# Designing a minibinder for a stress-response A/B barrel protein

The target is a stress-response A/B barrel domain-containing protein from Rhodobacterales, and the sequence used may represent just one domain.

Target sequence: MIRHIAFFSAIDPNDLDEIEAGLWILKDNPHALRFSVARNLAVDEIPGPHPDFVVMADIKDTAALAAYKAHPLYAESIRRVRPLRDIRVAADLMVEDPS

The site consists mainly of β-strands and neighboring loops. The starting design is an 86-residue minibinder with three helices, followed by a loop and a strand.

Starting sequence: QTFTSEELIEFALDVMEEVRERLASGDLSPEEVREYKKRYFAALLLQLFALAMSGDADALDAVQADAGFLPGLSGRARIVSITVDD

The structures and binding effects described here, however plausible, are computed predictions rather than measurements. Each variant is compared with its parent, the best design so far. All mutations are in the binder, and residues belong to the binder unless marked as the target's.

## L to V at position 45, V to K at position 80

Is binding lost with V45 in helix 2 and K80 in the strand? Yes, predicted binding declines. Neither design can be placed reliably on the target, so contacts cannot explain the difference. The starting design remains the parent.

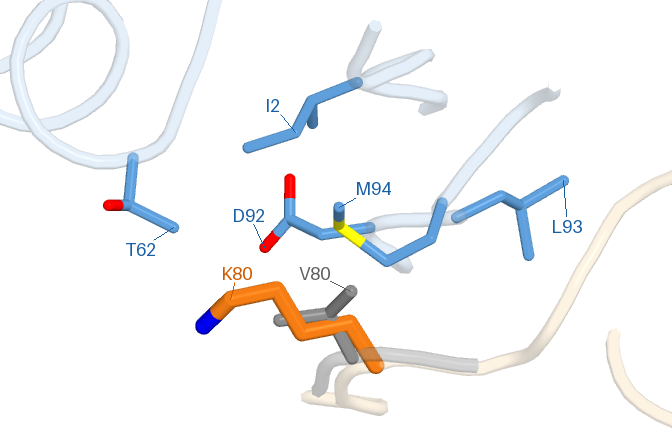
V to K at position 80 near target D92, L93 and M94, with the old side chain gray, the new one orange and target residues blue. Here and below, any dashes link polar atoms that lie close in one sampled model; the text follows the consensus of the predictions, so the two can differ.

## G to L at position 72

How does the variant with L72 in the loop bind compared with the parent? It is predicted to bind more tightly. A credible binding arrangement emerges, with L72 against target V54. Leucine may help by supplying a hydrophobic anchor or by making the loop less flexible. The mutation is carried forward.

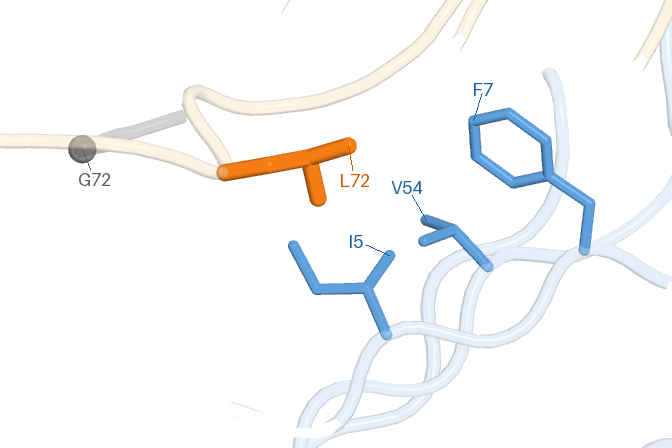
G to L at position 72 near target I5, F7 and V54, with the old binder superimposed on the new pose.

## K to H at position 37

If we put H37 in helix 2, do we lose affinity? Yes, predicted affinity falls. K37 lies against target P49 and I87, whereas the variant has no dependable placement. Lysine's long, flexible chain may fit these nonpolar neighbors better than a histidine ring does. K37 stays.

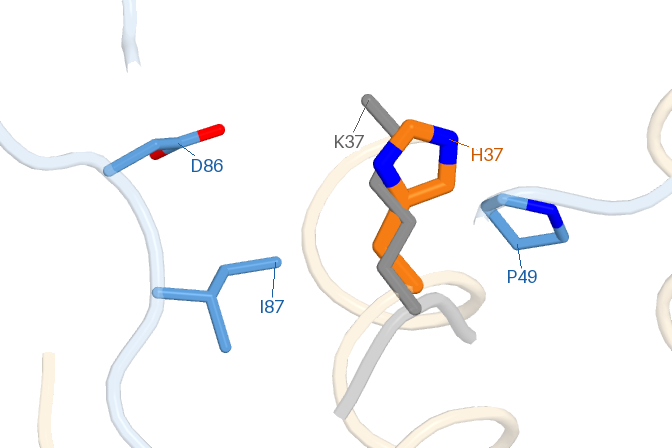
K to H at position 37, with target P49, D86 and I87.

## P to E at position 71, V to R at position 80

Do E71 and R80 leave binding better or worse? Neither; predicted binding looks about equal. Loop position 71 makes no lasting contact either way. R80 keeps valine's backbone hydrogen bond to target D92 and its packing along target D92, L93 and M94. Elsewhere, L48 takes over from F41 against target F7, and contacts with target D86 and N40 lapse. The parent is retained.

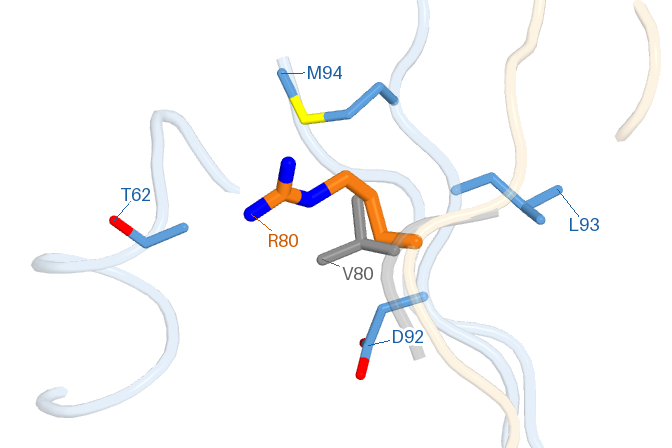
V to R at position 80, with target T62, D92, L93 and M94.

## A to Q at position 52, V to R at position 80

How would Q52 and R80 change the interaction? They are predicted to strengthen it. In helix 2, Q52 just reaches target R3, where alanine has no steady partner. The backbone hydrogen bond at position 80 moves from target D92 to M94, suggesting a shifted strand pairing. F49 also meets target I5, and L72 meets target S36. Neither mutation is tested alone, and both are kept.

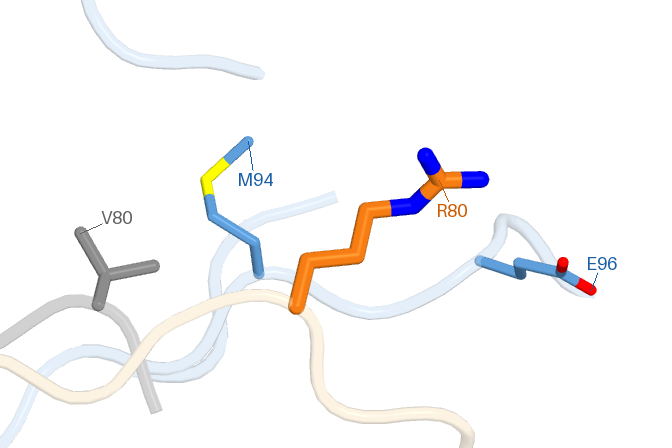
V to R at position 80 near target M94 and E96, with the old binder superimposed on the new pose.

## F to W at position 41, A to G at position 77, I to K at position 82

Is binding lost with W41, G77 and K82? Yes, modelled binding declines. In helix 2, W41 keeps phenylalanine's neighbors and adds a hydrogen bond to the backbone of target P49. However, both strand positions lose their faint contacts, L44 leaves target P51 and L45 leaves target V89. The larger ring may displace the helix, though the strand mutations could also be responsible. None is kept.

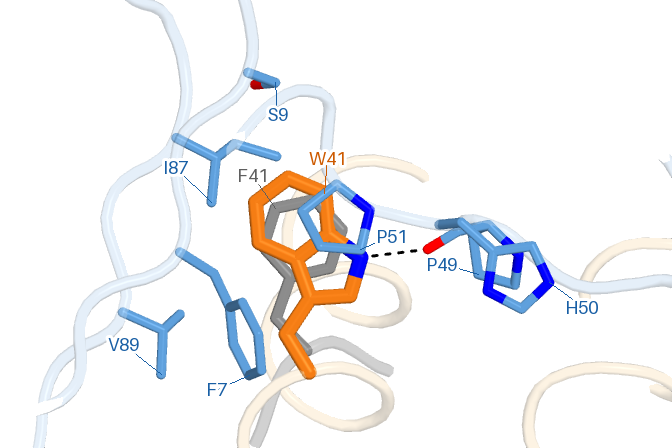
F to W at position 41, with target F7, P49, H50, P51 and V89.

## L to I at position 44

How does the I44 variant compare with the parent? It is expected to bind more weakly. Both side chains touch target F7 and P51, but neighboring L45 loses target V89 and A90. Isoleucine branches close to the backbone and may nudge helix 2 unfavorably in this particular parent, which is retained.

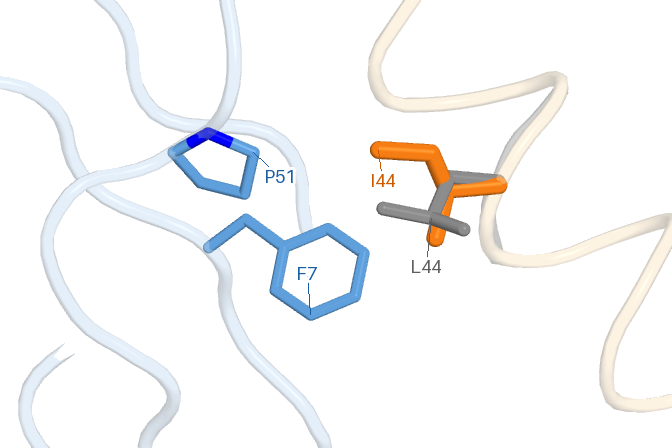
L to I at position 44, with target F7 and P51.

## R to D at position 20, F to Y at position 41, F to V at position 69

If we introduce D20, Y41 and V69, do we lose affinity? Yes, predicted affinity falls sharply, and the binder has no reliable placement. In the parent, R20 of helix 1 touches target G48, F41 sits among target F7, P51 and V89, and the loop's F69 nestles between target A38–N40 and P51–V54. Losing that last ring is a plausible cause, but the three effects cannot be separated. All are discarded.

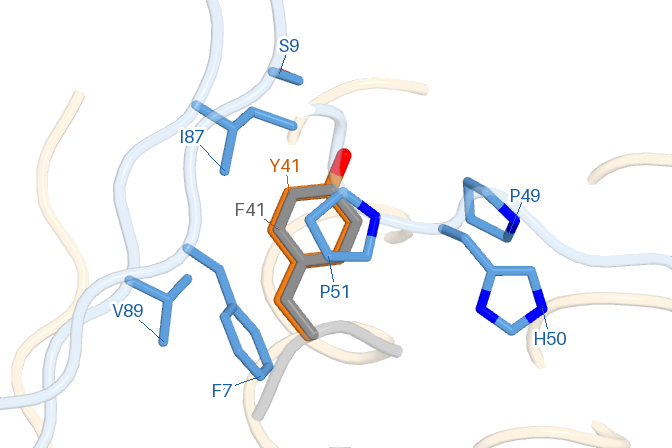
F to Y at position 41, with target F7, S9, H50, I87 and V89.

## L to A at position 72, R to V at position 80

Do A72 and V80 leave binding better or worse? Worse, by prediction. L72 rests against target S36, V54 and M56, while alanine only grazes the latter two, and L73 loses target M56. V80 moves the backbone bond from target M94 back to D92. Thinner hydrophobic packing in the loop probably contributes, although the strand changes too. The parent stands.

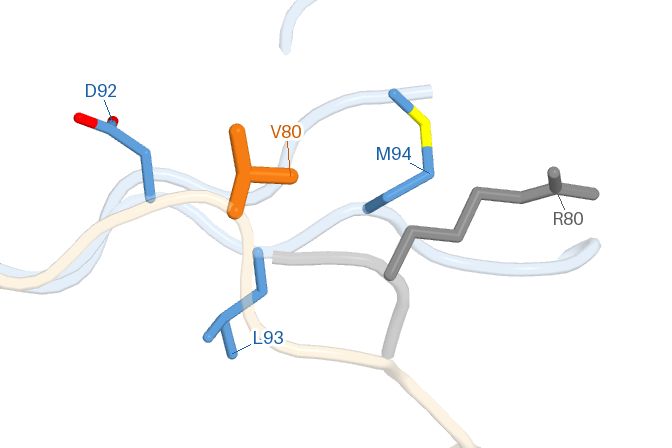
R to V at position 80 near target D92, L93 and M94, with the old binder superimposed on the new pose.

## L to A at position 45, A to L at position 67, G to A at position 68

How would A45, L67 and A68 change the interaction? They are expected to weaken it. L45 covers target I5, F7, V89 and A90, of which alanine reaches only F7. L67, in helix 3, touches target H50 but gives up a backbone hydrogen bond to target N40. A68 touches target L41 without glycine's backbone bond to it. Any of these losses could matter, and the variant is dropped.

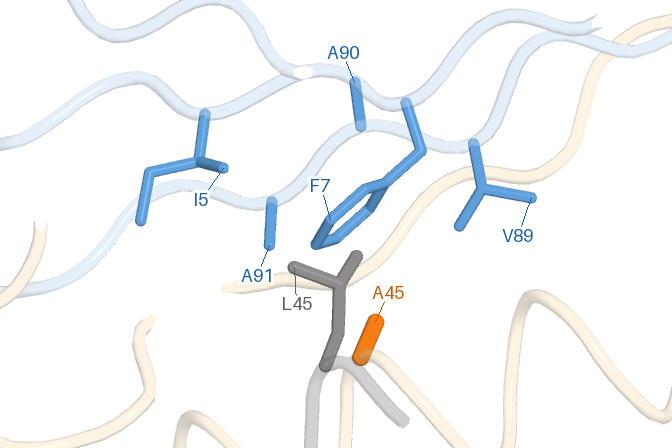
L to A at position 45, with target I5, F7, V89 and A90.

## F to Y at position 41, L to F at position 48, I to L at position 79

Is binding lost with Y41, F48 and L79? No, a gain is predicted. In helix 2, F48 settles against target F7, which leucine only brushes. Y41 keeps phenylalanine's neighbors, and L79 in the strand touches target L93 more lightly than isoleucine does. The aromatic pairing is an appealing explanation, though it is not isolated. All three mutations join the parent.

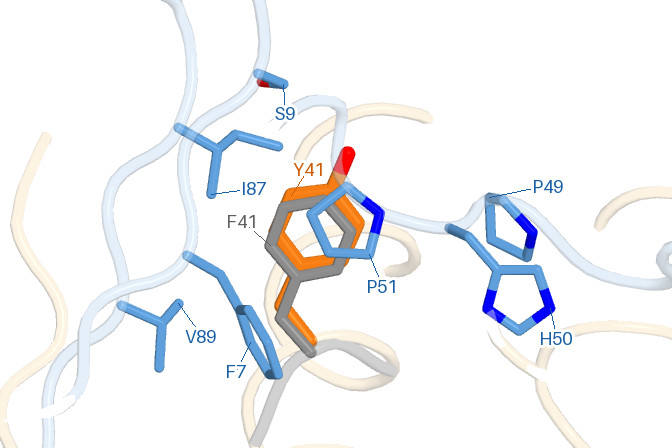
F to Y at position 41, with target F7, S9, H50, P51 and I87.

## Y to F at position 41, F to Y at position 69, R to V at position 80

How does the variant with F41, Y69 and V80 compare with the parent? It is predicted to bind more weakly. Position 41 keeps its contacts, and position 80 keeps its backbone bond but loses target I2. Y69 hydrogen-bonds to target N40 and the backbone of target P51, while losing target D52 and F53. New hydrogen bonds may not repay lost packing and the cost of taking a hydroxyl out of water. The parent stays.

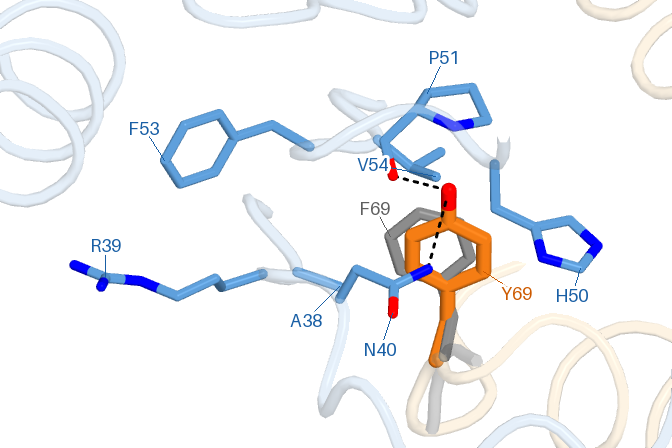
F to Y at position 69, with target A38, N40, P51, F53 and V54.

## L to I at position 44, M to R at position 53

If we place I44 and R53 in helix 2, do we lose affinity? No, predicted affinity rises. I44 keeps target F7 but loses target P51, and position 53 has no stable contact before or after. Elsewhere, K38 reaches target V89 and F69 reaches target F7, while R34 and L72 shed some packing. Since I44 alone fares worse in an earlier parent, R53 or the changed surroundings may make the difference; the contacts do not settle it. Both mutations are carried forward.

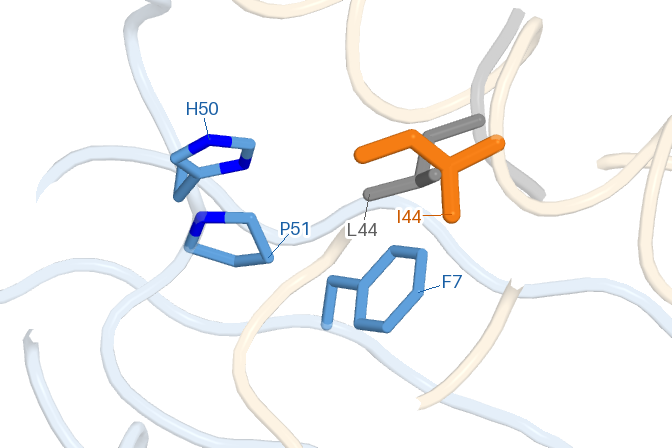
L to I at position 44, with target F7, H50 and P51.

## G to S at position 68

Does S68 leave binding better or worse? Far worse, by prediction. Serine touches target L41 but loses the backbone hydrogen bond to it, and Y40 lets go of target P47 and G48. Glycine probably allows a loop shape or close approach that a side chain disrupts. G68 stays.

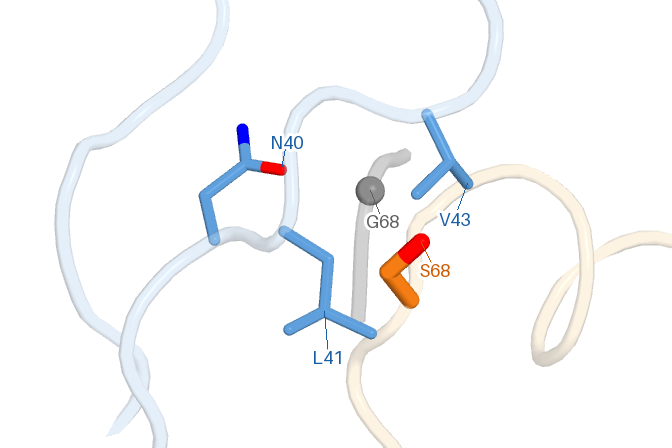
G to S at position 68, with target N40, L41 and V43.

## K to L at position 37, F to I at position 48, T to K at position 83

How would L37, I48 and K83 change the interaction? They are predicted to weaken it greatly. L37 still meets target P49 and I87, and K83 preserves the strand's backbone bond to target A90. I48, however, only skims target I5 and F7, and R20 loses target P47 and G48. Losing the aromatic pairing with target F7 may contribute, but no mutation can be singled out. None is kept.

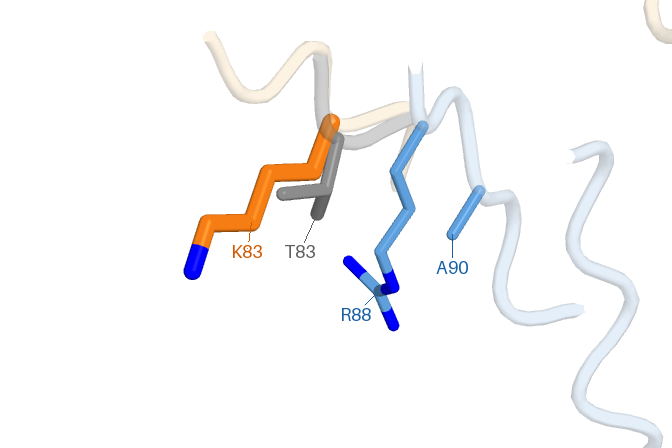
T to K at position 83, with target R88 and A90.

## F to A at position 69

Is binding lost with A69? Yes, computed binding declines steeply. F69 fills a pocket formed by target F7, A38–N40 and P51–V54, whereas alanine holds no steady contact. R20, K38 and Y40 also lose contacts, suggesting that the ring helps position the whole binder. F69 stays.

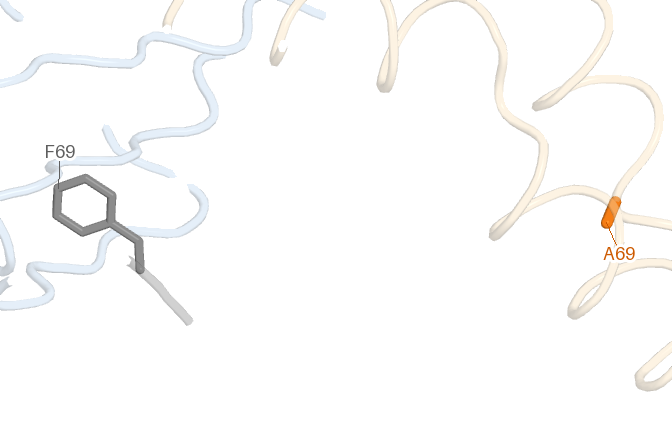
F to A at position 69, with the old binder superimposed on the new pose and no target residue near enough to draw.

## G to I at position 68

How does the I68 variant compare with the parent? It is predicted to bind far more weakly. Isoleucine meets target R39, N40, F53 and V54, yet the backbone bond to target L41 disappears, and D66 comes near the similarly charged target D44. Alanine and serine lose the same bond, so backbone geometry seems to matter more here than added packing. The parent is unchanged.

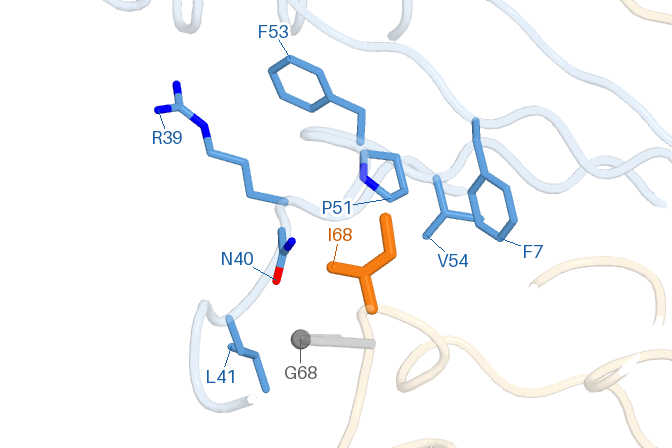
G to I at position 68, with target R39, N40, L41, F53 and V54.

## L to Y at position 45

If we introduce Y45, do we lose affinity? Yes, predicted affinity drops sharply. Tyrosine keeps leucine's neighbors and adds hydrogen bonds to the backbone of target I5, A6 and V89, but K38 loses target V89 and F69 loses target F7. A bulky ring with a polar tip may crowd this hydrophobic patch. L45 stays.

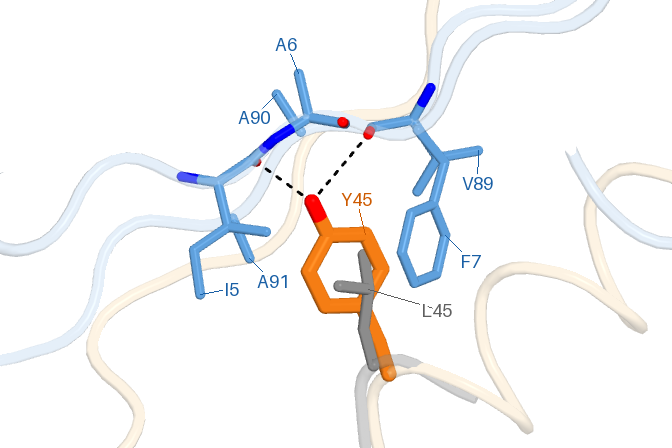
L to Y at position 45, with target I5, A6, F7, V89 and A90.

## F to V at position 69, R to N at position 76

Do V69 and N76 leave binding better or worse? Much worse, as modelled. Neither holds a steady contact, so the packing of F69 and the strand's backbone bond from R76 to target E96 both vanish. The alanine result suggests that losing the ring could be enough, though N76 may add to the cost. Neither is kept.

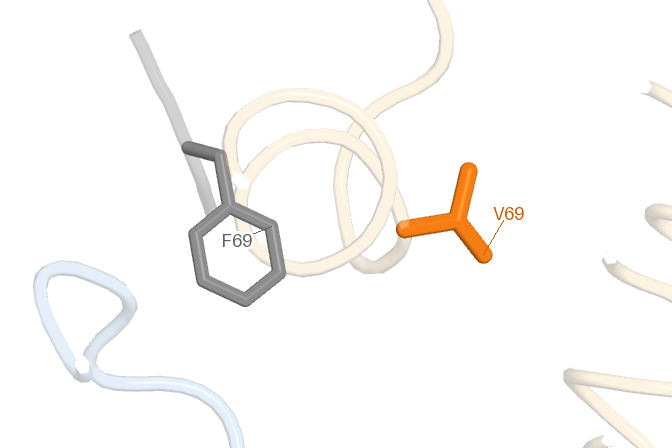
F to V at position 69, with the old binder superimposed on the new pose and no target residue near enough to draw.

## The resulting design and what the target favors

The best design overall is the variant that adds I44 and R53. It differs from the start by Y41, I44, F48, Q52, R53, L72, L79 and R80, and is predicted to bind far better, with a confidently modelled interface.

Final sequence: QTFTSEELIEFALDVMEEVRERLASGDLSPEEVREYKKRYYAAILLQFFALQRSGDADALDAVQADAGFLPLLSGRARLRSITVDD

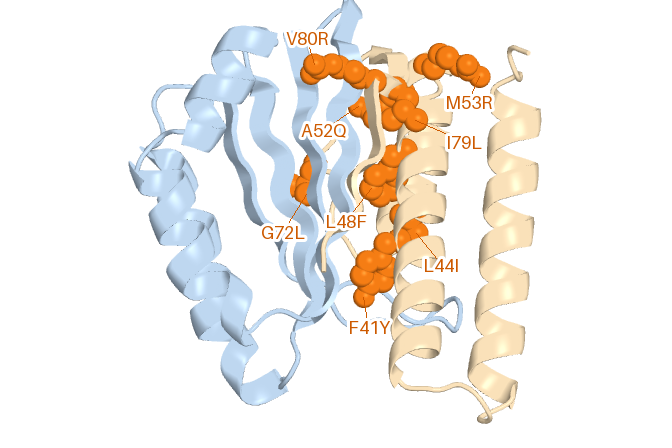
The final complex, with the target pale blue, the binder pale orange and side chains that differ from the start as orange spheres.

The predictions favor a largely hydrophobic face on helix 2, covering target F7 and its neighbors. That means tyrosine or phenylalanine at position 41, a medium-sized leucine at 45 and, less certainly, phenylalanine at 48. Lysine suits position 37, beside target P49 and I87, while the choice between leucine and isoleucine at 44 appears to depend on context.

In the loop, they favor glycine at 68 for its backbone bond to target L41, phenylalanine at 69 to fill the adjoining pocket, and leucine at 72 against target V54. The strand pairs with target R88 to E96 through backbone hydrogen bonds, and its side-chain preferences are less clear.

The predictions argue against adding a side chain at 68, shrinking 69, or placing tyrosine at 45 or histidine at 37. Extra contacts seem to offer little when they disturb the packing and backbone bonds already in place.